# Mutating a minibinder against an archaeal PepSY domain protein

The target was a PepSY domain-containing protein from a Candidatus Woesearchaeota archaeon; the sequence used may represent a single domain.

Target sequence: MDLKPALKKLESDSSFKEWHSQNNSTYFSYAFKIPQEMGSNDWQIGFYNKQKDRITTFAIVGDNIDIRPEEEIFKKEDMKVNEIQLDKVKMTFDDAISKANEFQEKNYPKDKSIKTIVILQNIPDFGNIWNITLVTEAFNTLNMKIDASNGKVIEHKLSSVFSFKQD

Starting binder, 72 residues: MKKKKIKAYVIRVSIRGAGGWREKEEKYEFSVELTKKEKLDLLIDLLVFFQQSYPAVLDVTVKFHFVEEEEE

This is the structural model for those sequences.
Amino acid sequence: MDLKPALKKLESDSSFKEWHSQNNSTYFSYAFKIPQEMGSNDWQIGFYNKQKDRITTFAIVGDNIDIRPEEEIFKKEDMKVNEIQLDKVKMTFDDAISKANEFQEKNYPKDKSIKTIVILQNIPDFGNIWNITLVTEAFNTLNMKIDASNGKVIEHKLSSVFSFKQD
Amino acid sequence: MKKKKIKAYVIRVSIRGAGGWREKEEKYEFSVELTKKEKLDLLIDLLVFFQQSYPAVLDVTVKFHFVEEEEE
């Protein structure tokens, strides 16, 4: 399921509507998906409460919506949690995956993905981005930050996962 | 008395946001070296956990440093 149908499903849910009526100052701040994982959630959609500095996550599981308890965000510095501007998200989830795979094949041909982690977020100075991390066959992580409006790869970084202690 | 060697992974998590990089280290002792599959599964679990916990963060990098130390 793509993100926009998933959001429509969430917005139509009676439990979500009731929750949102009592949490009307919250805003859509992230979407998270691991593609093609058996038994995993389809989407996880987060709503941020700026006054509390806390997030509520809704997990789409088949035809059901699960609400997770409100959680503190894990931060120790002044980070802004921005609302996703969905009208500026021109690339679909599938577009973002295709772009990430094309980029990996061209620039990092030995680092085929064995696991993909996808986040949609709005980060200061970056705007709305598809933040995609590949765990690769070569025991690396390949992170790509893709502009959600035009598909440009803004940043990319390959990192080795294992190292020995320096002597 | 004979000293015992301890095999451990020092797990370093590096998080980048607008304010820069932050790093946390944890040491985990193992009686047996992890298999390739176990290392990969642990990496994936940590990435998922931190990526879900930090939706406003630009990067989460997880690195494993394998060490051998003598136990006193």

The site consisted mostly of β-strands, with adjoining loops. The binder's helix lay across target Ile114, Ile117, Ile119 and Val135, the following loop approached target Tyr30 and Phe74, and its third strand paired with the target backbone at Val161 and Ser163.

All structures and effects described here came from computational models, and none was checked by experiment.

## Round 1: p.Val57Ser

Binder Val57, in the loop after the helix, rested against target Met79 and hydrogen-bonded through its backbone to Gln121. Changing it to serine was predicted to be neutral, and the starting design remained the running best. Serine kept the backbone bond but lost Met79, suggesting that this packing contributed little.

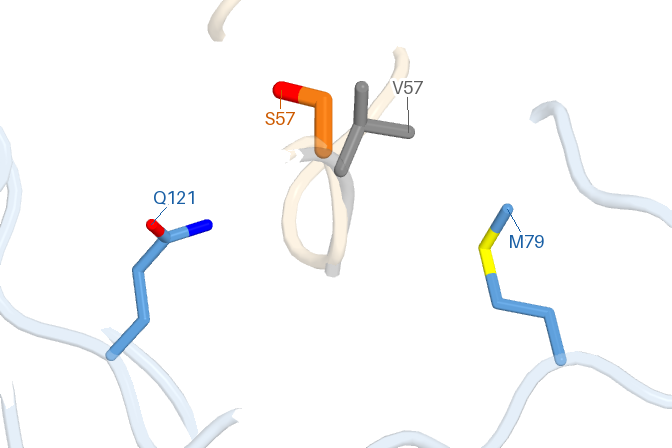
The p.Val57Ser mutation beside target Met79 and Gln121, with the old side chain gray, the new one orange and target residues blue. Each close-up shows one of several predicted models, with close polar atoms joined by dashes; a bond that most other predictions lack is treated as absent in the text.

## Round 2: p.Phe66Val

On the binder's third strand, Phe66 paired with the backbone of target Ser163 and packed against Phe164. The predicted effect of valine was neutral, so it was not kept. Val66 still reached Phe164 but lost the pairing, for which a new bond from binder Lys63 to the target Ser160 backbone may have compensated.

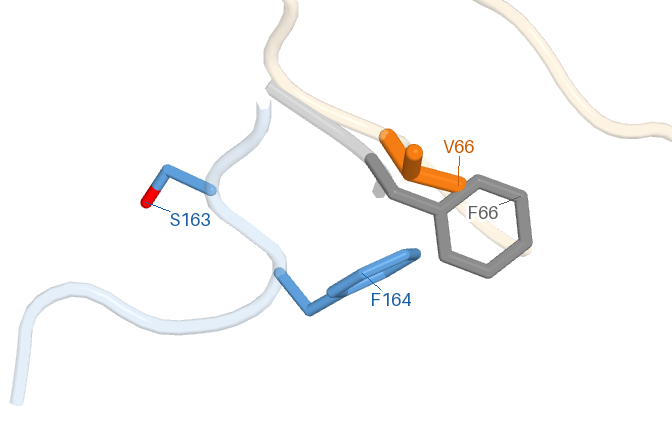
A view of p.Phe66Val with target Ser163 and Phe164.

## Round 3: p.Arg22Lys + p.Pro55Arg

Binder Arg22, on the second strand, lay against target Lys76. Loop residue Pro55 contacted target Tyr30 and Ile73, its backbone bonding to Gln121. The pair was predicted to be deleterious and was dropped. The variant could not be placed reliably on the target. Exchanging a compact, rigid proline for a long, charged arginine may have disturbed the loop, although neither mutation was tested alone.

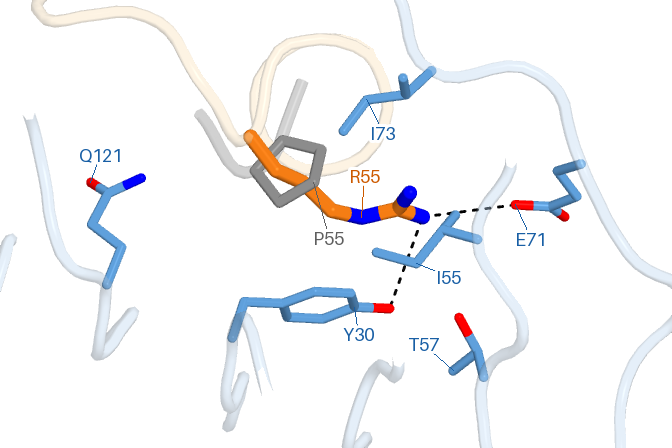
The p.Pro55Arg site, including target Tyr30, Ile73 and Gln121.

## Round 4: p.Tyr9Asp + p.Leu47Glu

Tyr9, on the binder's first strand, had no consistent target contact, while helix residue Leu47 sat against target Ile117. These mutations were predicted to be deleterious, leaving the running best unchanged. No dependable binding arrangement emerged. Glutamate may have been costly to bury against a hydrophobic surface, or Asp9, a poor strand former, may have weakened the binder's fold.

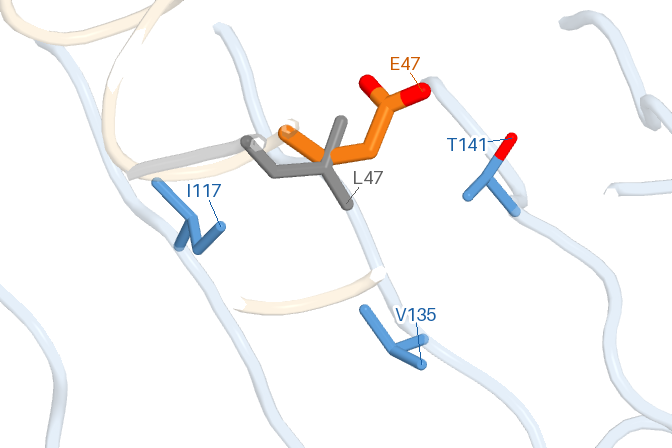
The p.Leu47Glu variant overlaid on the earlier design's pose, near target Ile117, Val135 and Thr141.

## Round 5: p.Ala56His + p.Asp59Glu

Binder loop residue Ala56 touched target Val81. On the third strand, Asp59 formed a salt bridge with target Lys145, close to the like-charged Glu155. Together the mutations were predicted to be beneficial, and the variant became the running best.

His56 hydrogen-bonded to target Ser29 and packed against Tyr30, Ile55 and Val81. Glu59 bridged to target Lys157 as well as Lys145. Both larger side chains apparently reached partners their predecessors could not, though their individual shares were unknown.

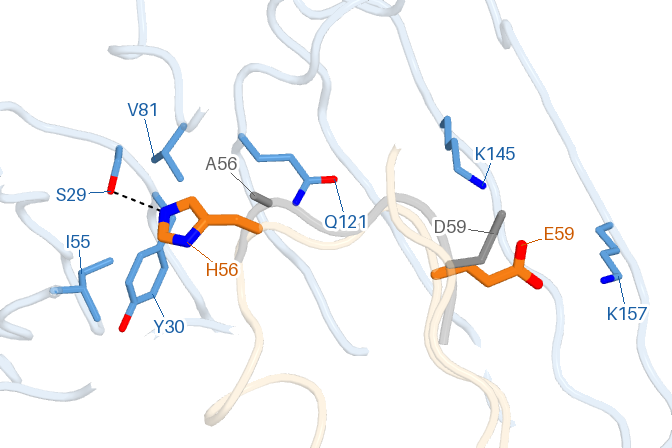
Mutations p.Ala56His + p.Asp59Glu among target Ser29, Tyr30, Val81, Lys145 and Lys157.

## Round 6: p.His65Ser

His65, on the binder's third strand, hydrogen-bonded to target Ser163. Serine here was predicted to be neutral and was not adopted. It bonded to the same partner, so the histidine ring seemed dispensable.

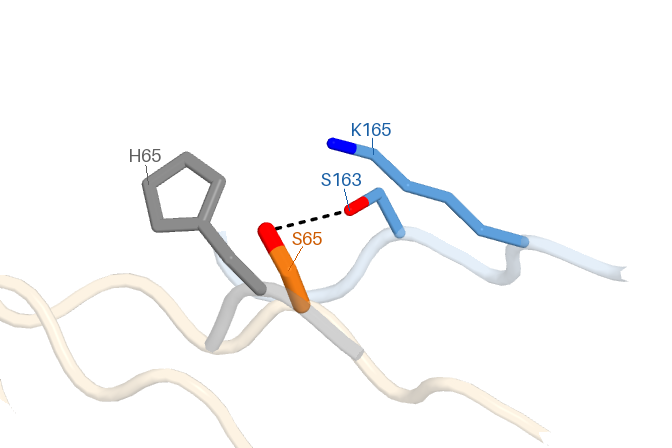
A close-up of p.His65Ser with target Ser163 and Lys165.

## Round 7: p.Gly17Gln + p.Ala18Asn + p.Val62Leu

Binder Gly17, on the first strand, and the adjacent loop residue Ala18 only grazed target Met79. Third-strand Val62 was similarly marginal at target Val161. The combination was predicted to be beneficial, and all three mutations were carried forward.

Gln17 hydrogen-bonded to the backbone of target Phe74 and Lys76 and packed against Phe74, Lys75 and Met79. Asn18 also settled against Met79, whereas Leu62 made little contact. An amide suits exposed backbone because it can donate and accept hydrogen bonds, making Gln17 a plausible, though unproven, contributor.

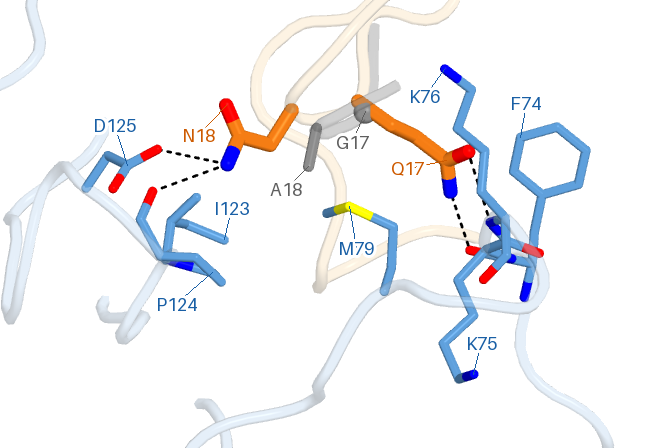
Mutations p.Gly17Gln + p.Ala18Asn near target Phe74, Lys75, Lys76 and Met79.

## Round 8: p.Gly19Asp + p.Leu43Arg + p.Val48Thr

The backbone of binder loop residue Gly19 bonded to target Lys76. In the helix, Leu43 contacted target Val135 and Val161, and Val48 contacted target Ile34 and Ile117. The set was predicted to be deleterious and was discarded.

New polar contacts did form. Asp19 made a salt bridge with target Lys76, albeit near the like-charged Asp78; Arg43 bonded to the target Val161 backbone; and Thr48 bonded to target Lys115. However, the helix lost packing on target Ile34, Ile114 and Val135, which may have outweighed those gains.

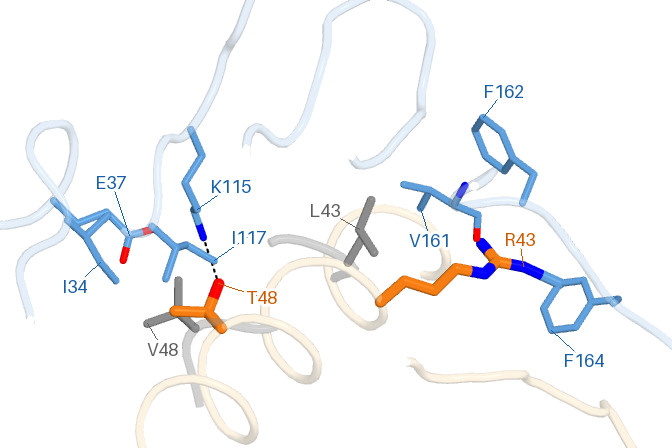
Mutations p.Leu43Arg + p.Val48Thr with target Ile34, Lys115, Ile117 and Val161.

## Round 9: p.Val48Glu + p.Phe64Leu

Binder Val48 lay against target Ile34 and Ile117. Third-strand Phe64 paired with the target backbone at Val161 and Ser163 and packed on Val161 and Phe162. This pair was predicted to be strongly deleterious, and the running best stood. The modelling gave no trustworthy complex. A carboxylate forced against isoleucines was a likely cause, but this round could not separate the mutations.

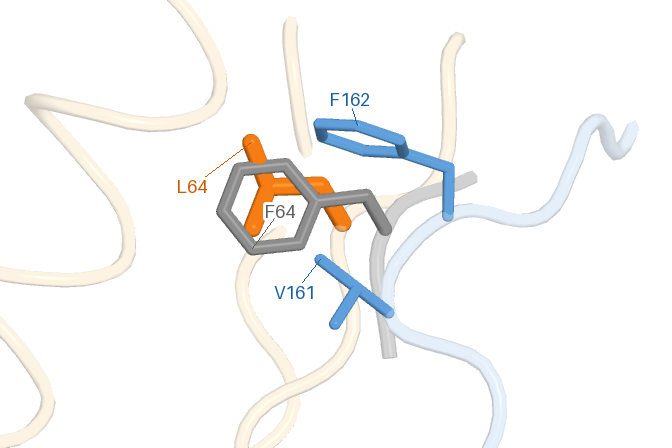
The p.Phe64Leu site beside target Val161 and Phe162.

## Round 10: p.Leu40Ala + p.Leu43Ala + p.Leu58Ala

In the binder helix, Leu40 contacted target Ile114 and Phe139, and Leu43 contacted target Val135 and Val161. Third-strand Leu58 lay against target Ile123, Phe126 and Lys145. Trimming all three was predicted to be deleterious, so the leucines stayed.

Ala40 retained only Phe139, Ala43 hardly reached the target, and Ala58 kept just a backbone bond to target Asn131. Methyl groups were probably too small to cover these hydrophobic surfaces.

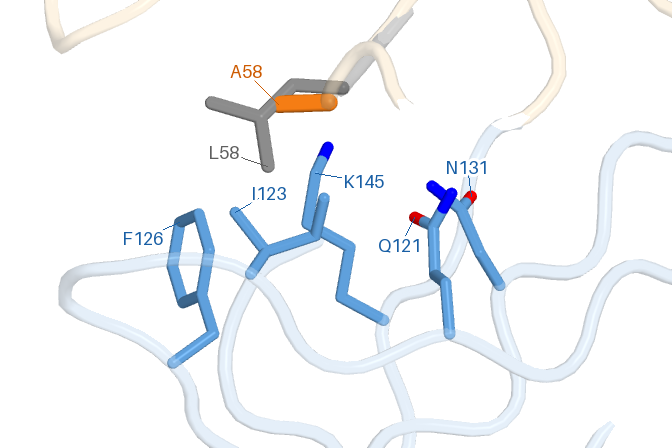
A view of p.Leu58Ala with target Ile123, Phe126, Asn131 and Lys145.

## Round 11: p.Leu46Val + p.Gln51Leu + p.Phe64Leu

Binder helix residue Leu46 had no persistent target contact, while Gln51 lay on target Ile117 and Ile119 and hydrogen-bonded to Thr133. Phe64 still engaged target Val161 through Ser163. The predicted effect was beneficial, making this the running best.

Leu51 packed against target Ile117, Ile119 and Thr133, plausibly suiting that largely nonpolar patch better than an amide had. Val46 stayed out of contact, and Leu64 kept the pairing with Val161 and the packing on Phe162. Its tolerance here pointed toward Glu48 as the problem in round 9.

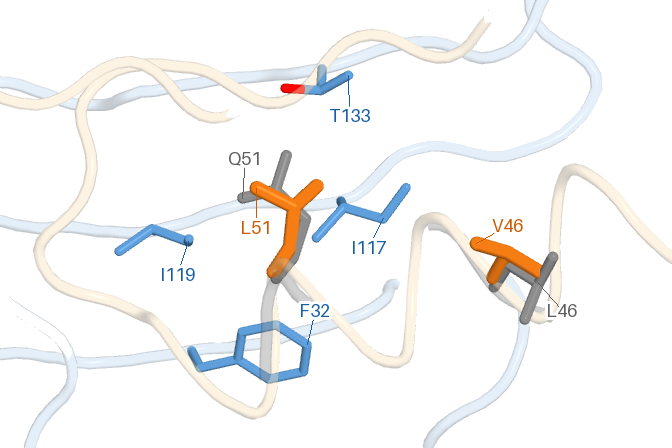
Mutations p.Gln51Leu + p.Leu46Val with target Phe32, Ile117, Ile119 and Thr133.

## Round 12: p.Arg22Glu + p.Lys36Asn + p.Leu62Ile

Binder Arg22 now rested on target Phe74, helix residue Lys36 touched target Phe139, and Leu62 skimmed target Ser160 and Val161. The three were predicted to be deleterious together and were not kept. Glu22 shifted to target Lys76, while Asn36 and Ile62 retained their predecessors' partners. Binder His56 and Thr61 lost some packing, but the contacts offered no clear explanation.

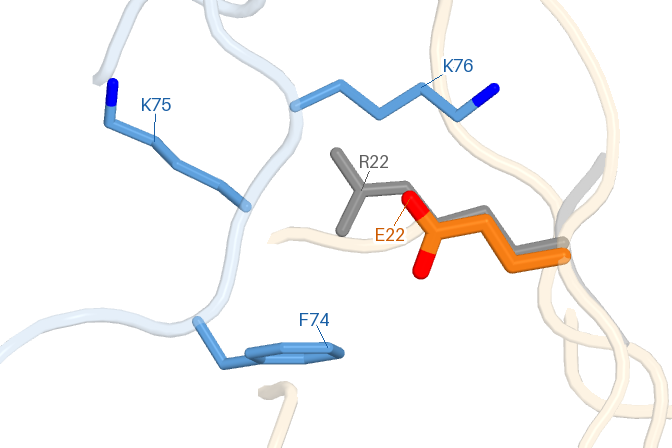
The p.Arg22Glu mutation near target Phe74, Lys75 and Lys76.

## Round 13: p.Gln52Arg + p.Val57Ser

Late in the binder helix, Gln52 packed against target Phe32 and Gln44, also hydrogen-bonding to the latter. Val57 made only its backbone bond to target Gln121. This pair was predicted to be beneficial and entered the running best.

Both replacements preserved those contacts, although Arg52 came near the like-charged target Arg68. Binder Leu58 regained a backbone bond to target Lys145, and contacts around target Phe74 were reshuffled. Serine's neutrality in round 1 hinted at a role for arginine, but the background had changed and the contacts left the gain unexplained.

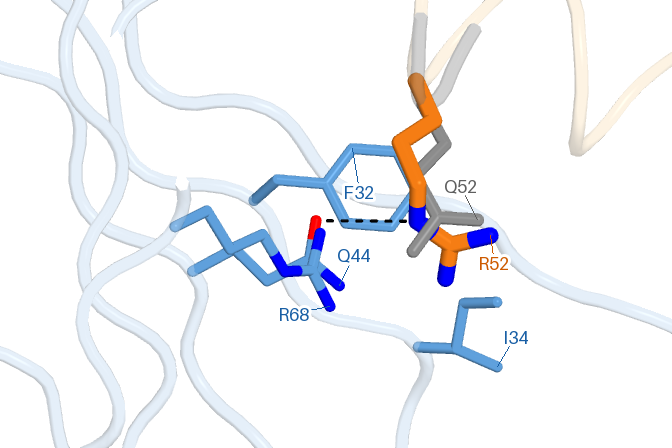
A close-up of p.Gln52Arg with target Phe32, Gln44 and Arg68.

## Round 14: p.Ile44Val

Binder Ile44, in the middle of the helix, contacted target Ile114, Lys115 and Val135. Shortening it to valine was predicted to be beneficial, and the mutation was retained. Val44 kept the same partners, while binder Leu47 gained packing on target Ile117 and Thr133. Removing one carbon may have let the helix settle more snugly.

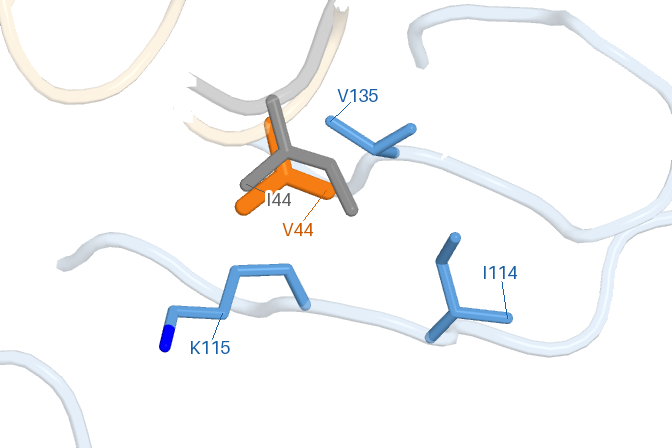
The p.Ile44Val mutation against target Ile114, Lys115 and Val135.

## Round 15: p.Lys36Arg

Near the start of the binder helix, Lys36 lay against target Phe139. Arginine was predicted to be neutral, so lysine remained. Arg36 kept that packing and added a hydrogen bond to the target Glu137 backbone, which perhaps offered little advantage over bonding to water.

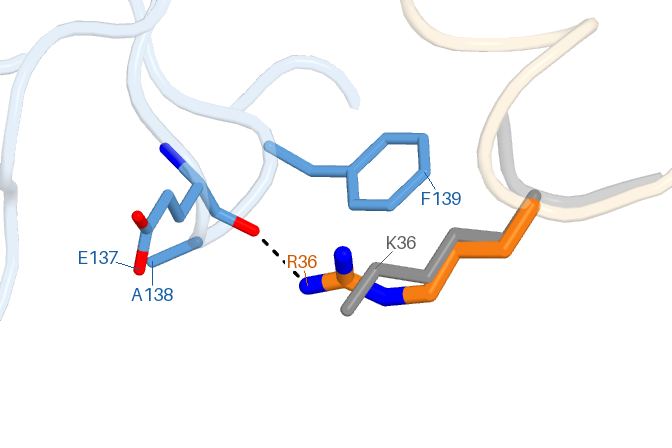
A view of p.Lys36Arg with target Glu137, Ala138 and Phe139.

## Round 16: p.Arg22Tyr + p.Leu64Ile

Binder Arg22 by now only brushed target Phe74 through Lys76, while Leu64 paired with and packed against target Val161. The predicted effect was deleterious, and neither mutation was kept.

Tyr22 contacted target Lys76, and Ile64 added packing on target Phe162. The helix's contacts shifted, however, with binder Val44 losing target Ile114 and binder Leu47 losing target Thr133. Gains at the edges may have come at the expense of the central fit.

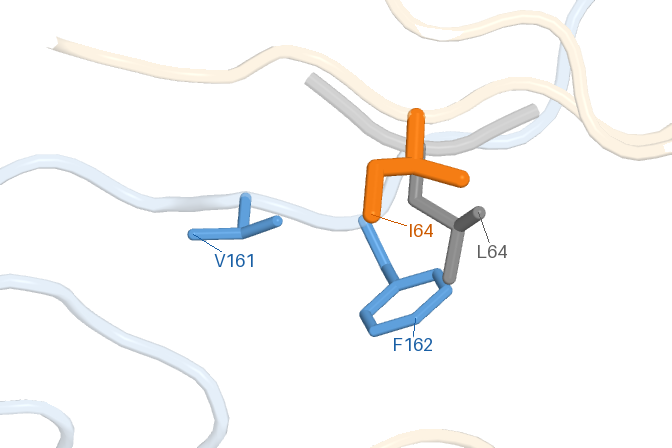
The p.Leu64Ile mutation beside target Val161 and Phe162.

## Round 17: p.Leu43Val + p.Leu47Ala

Binder Leu43 contacted target Phe139 and Val161; one helical turn along, Leu47 covered target Ile117, Thr133 and Val135. The smaller residues were predicted to be deleterious, leaving the running best in place. Val43 reached only Val161, and Ala47 scarcely met Val135. These positions probably needed leucine's reach to span the gap to the target.

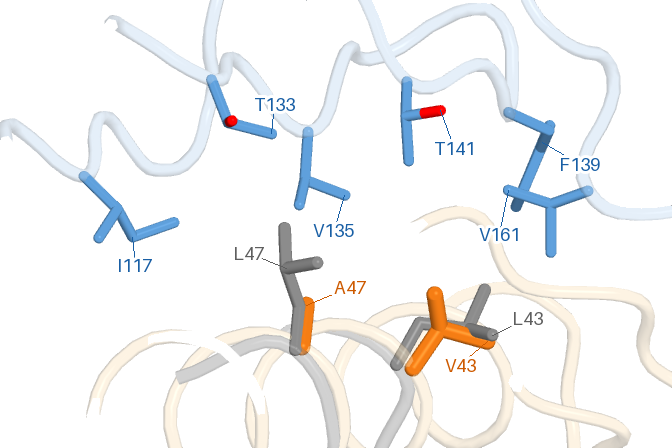
Mutations p.Leu47Ala + p.Leu43Val with target Ile117, Thr133, Val135, Phe139 and Val161.

## Round 18: p.Tyr54His + p.Phe66Val

Binder loop residue Tyr54 packed against target Phe74, whereas Phe66 no longer held a consistent contact. The pair was predicted to be deleterious and was set aside.

His54 still met Phe74 and Val66 remained uninvolved, but the helix again lost contacts with target Ile114 and Thr133. Since Val66 had been neutral in an earlier background, the smaller, more polar histidine ring was a tentative suspect.

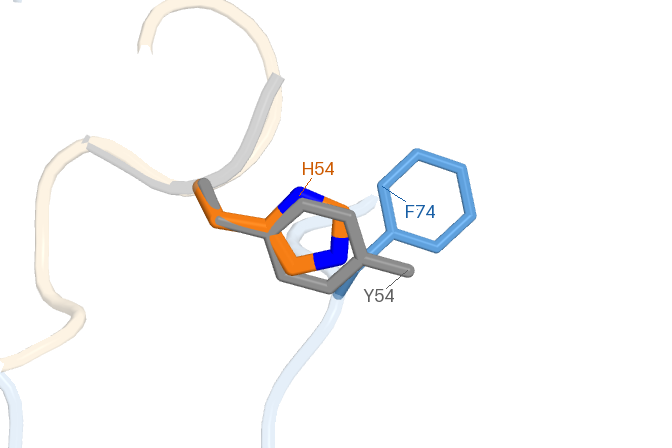
A close-up of p.Tyr54His with target Phe74.

## The final design

The best design overall came from round 14 and carried the mutations of rounds 5, 7, 11, 13 and 14. It was predicted to be far better than the start, with a confidently modelled interface.

Final sequence: MKKKKIKAYVIRVSIRQNGGWREKEEKYEFSVELTKKEKLDLLVDVLVFFLRSYPHSLEVTLKLHFVEEEEE

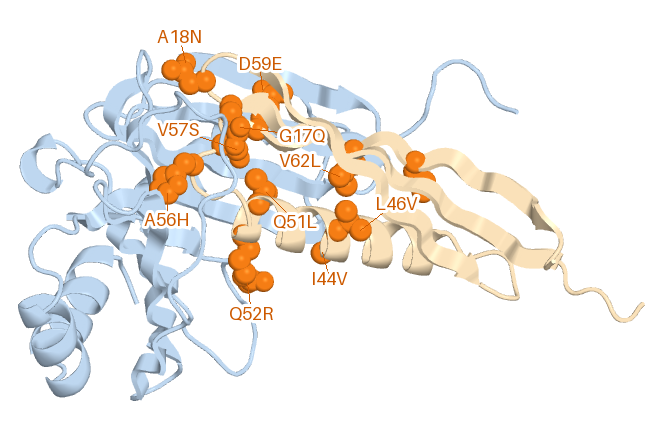
The whole final complex, with the target pale blue, the binder pale orange and side chains that differ from the start as orange spheres.

## What this target wants from a binder

The predictions favored a nonpolar helix face over the target surface formed by Ile114, Ile117, Ile119, Val135 and Phe139. On the binder, that meant leucines at 40, 43, 47 and 51 and valines at 44 and 48, with another leucine at 58 covering target Ile123 and Phe126. Fit appeared to matter more than bulk, since valine outperformed isoleucine at 44.

Around this core, the models favored binder Gln17 bonding to the target backbone at Phe74 and Lys76, His56 beside target Ser29 and Tyr30, and Glu59 reaching target Lys145 and Lys157. The preferred designs also kept binder Pro55, Tyr54 against target Phe74, and strand pairing between position 64 and target Val161, and the best carried Arg52 on target Phe32. Binder positions 36, 57, 65 and 66 each tolerated a substitution.

The predictions argued against charges at binder positions 43, 47 and 48, against shrinking the contacting leucines, and against trading hydrophobic packing for extra polar contacts. Because most mutations were tested in groups, these preferences were firmer as a pattern than for any single residue.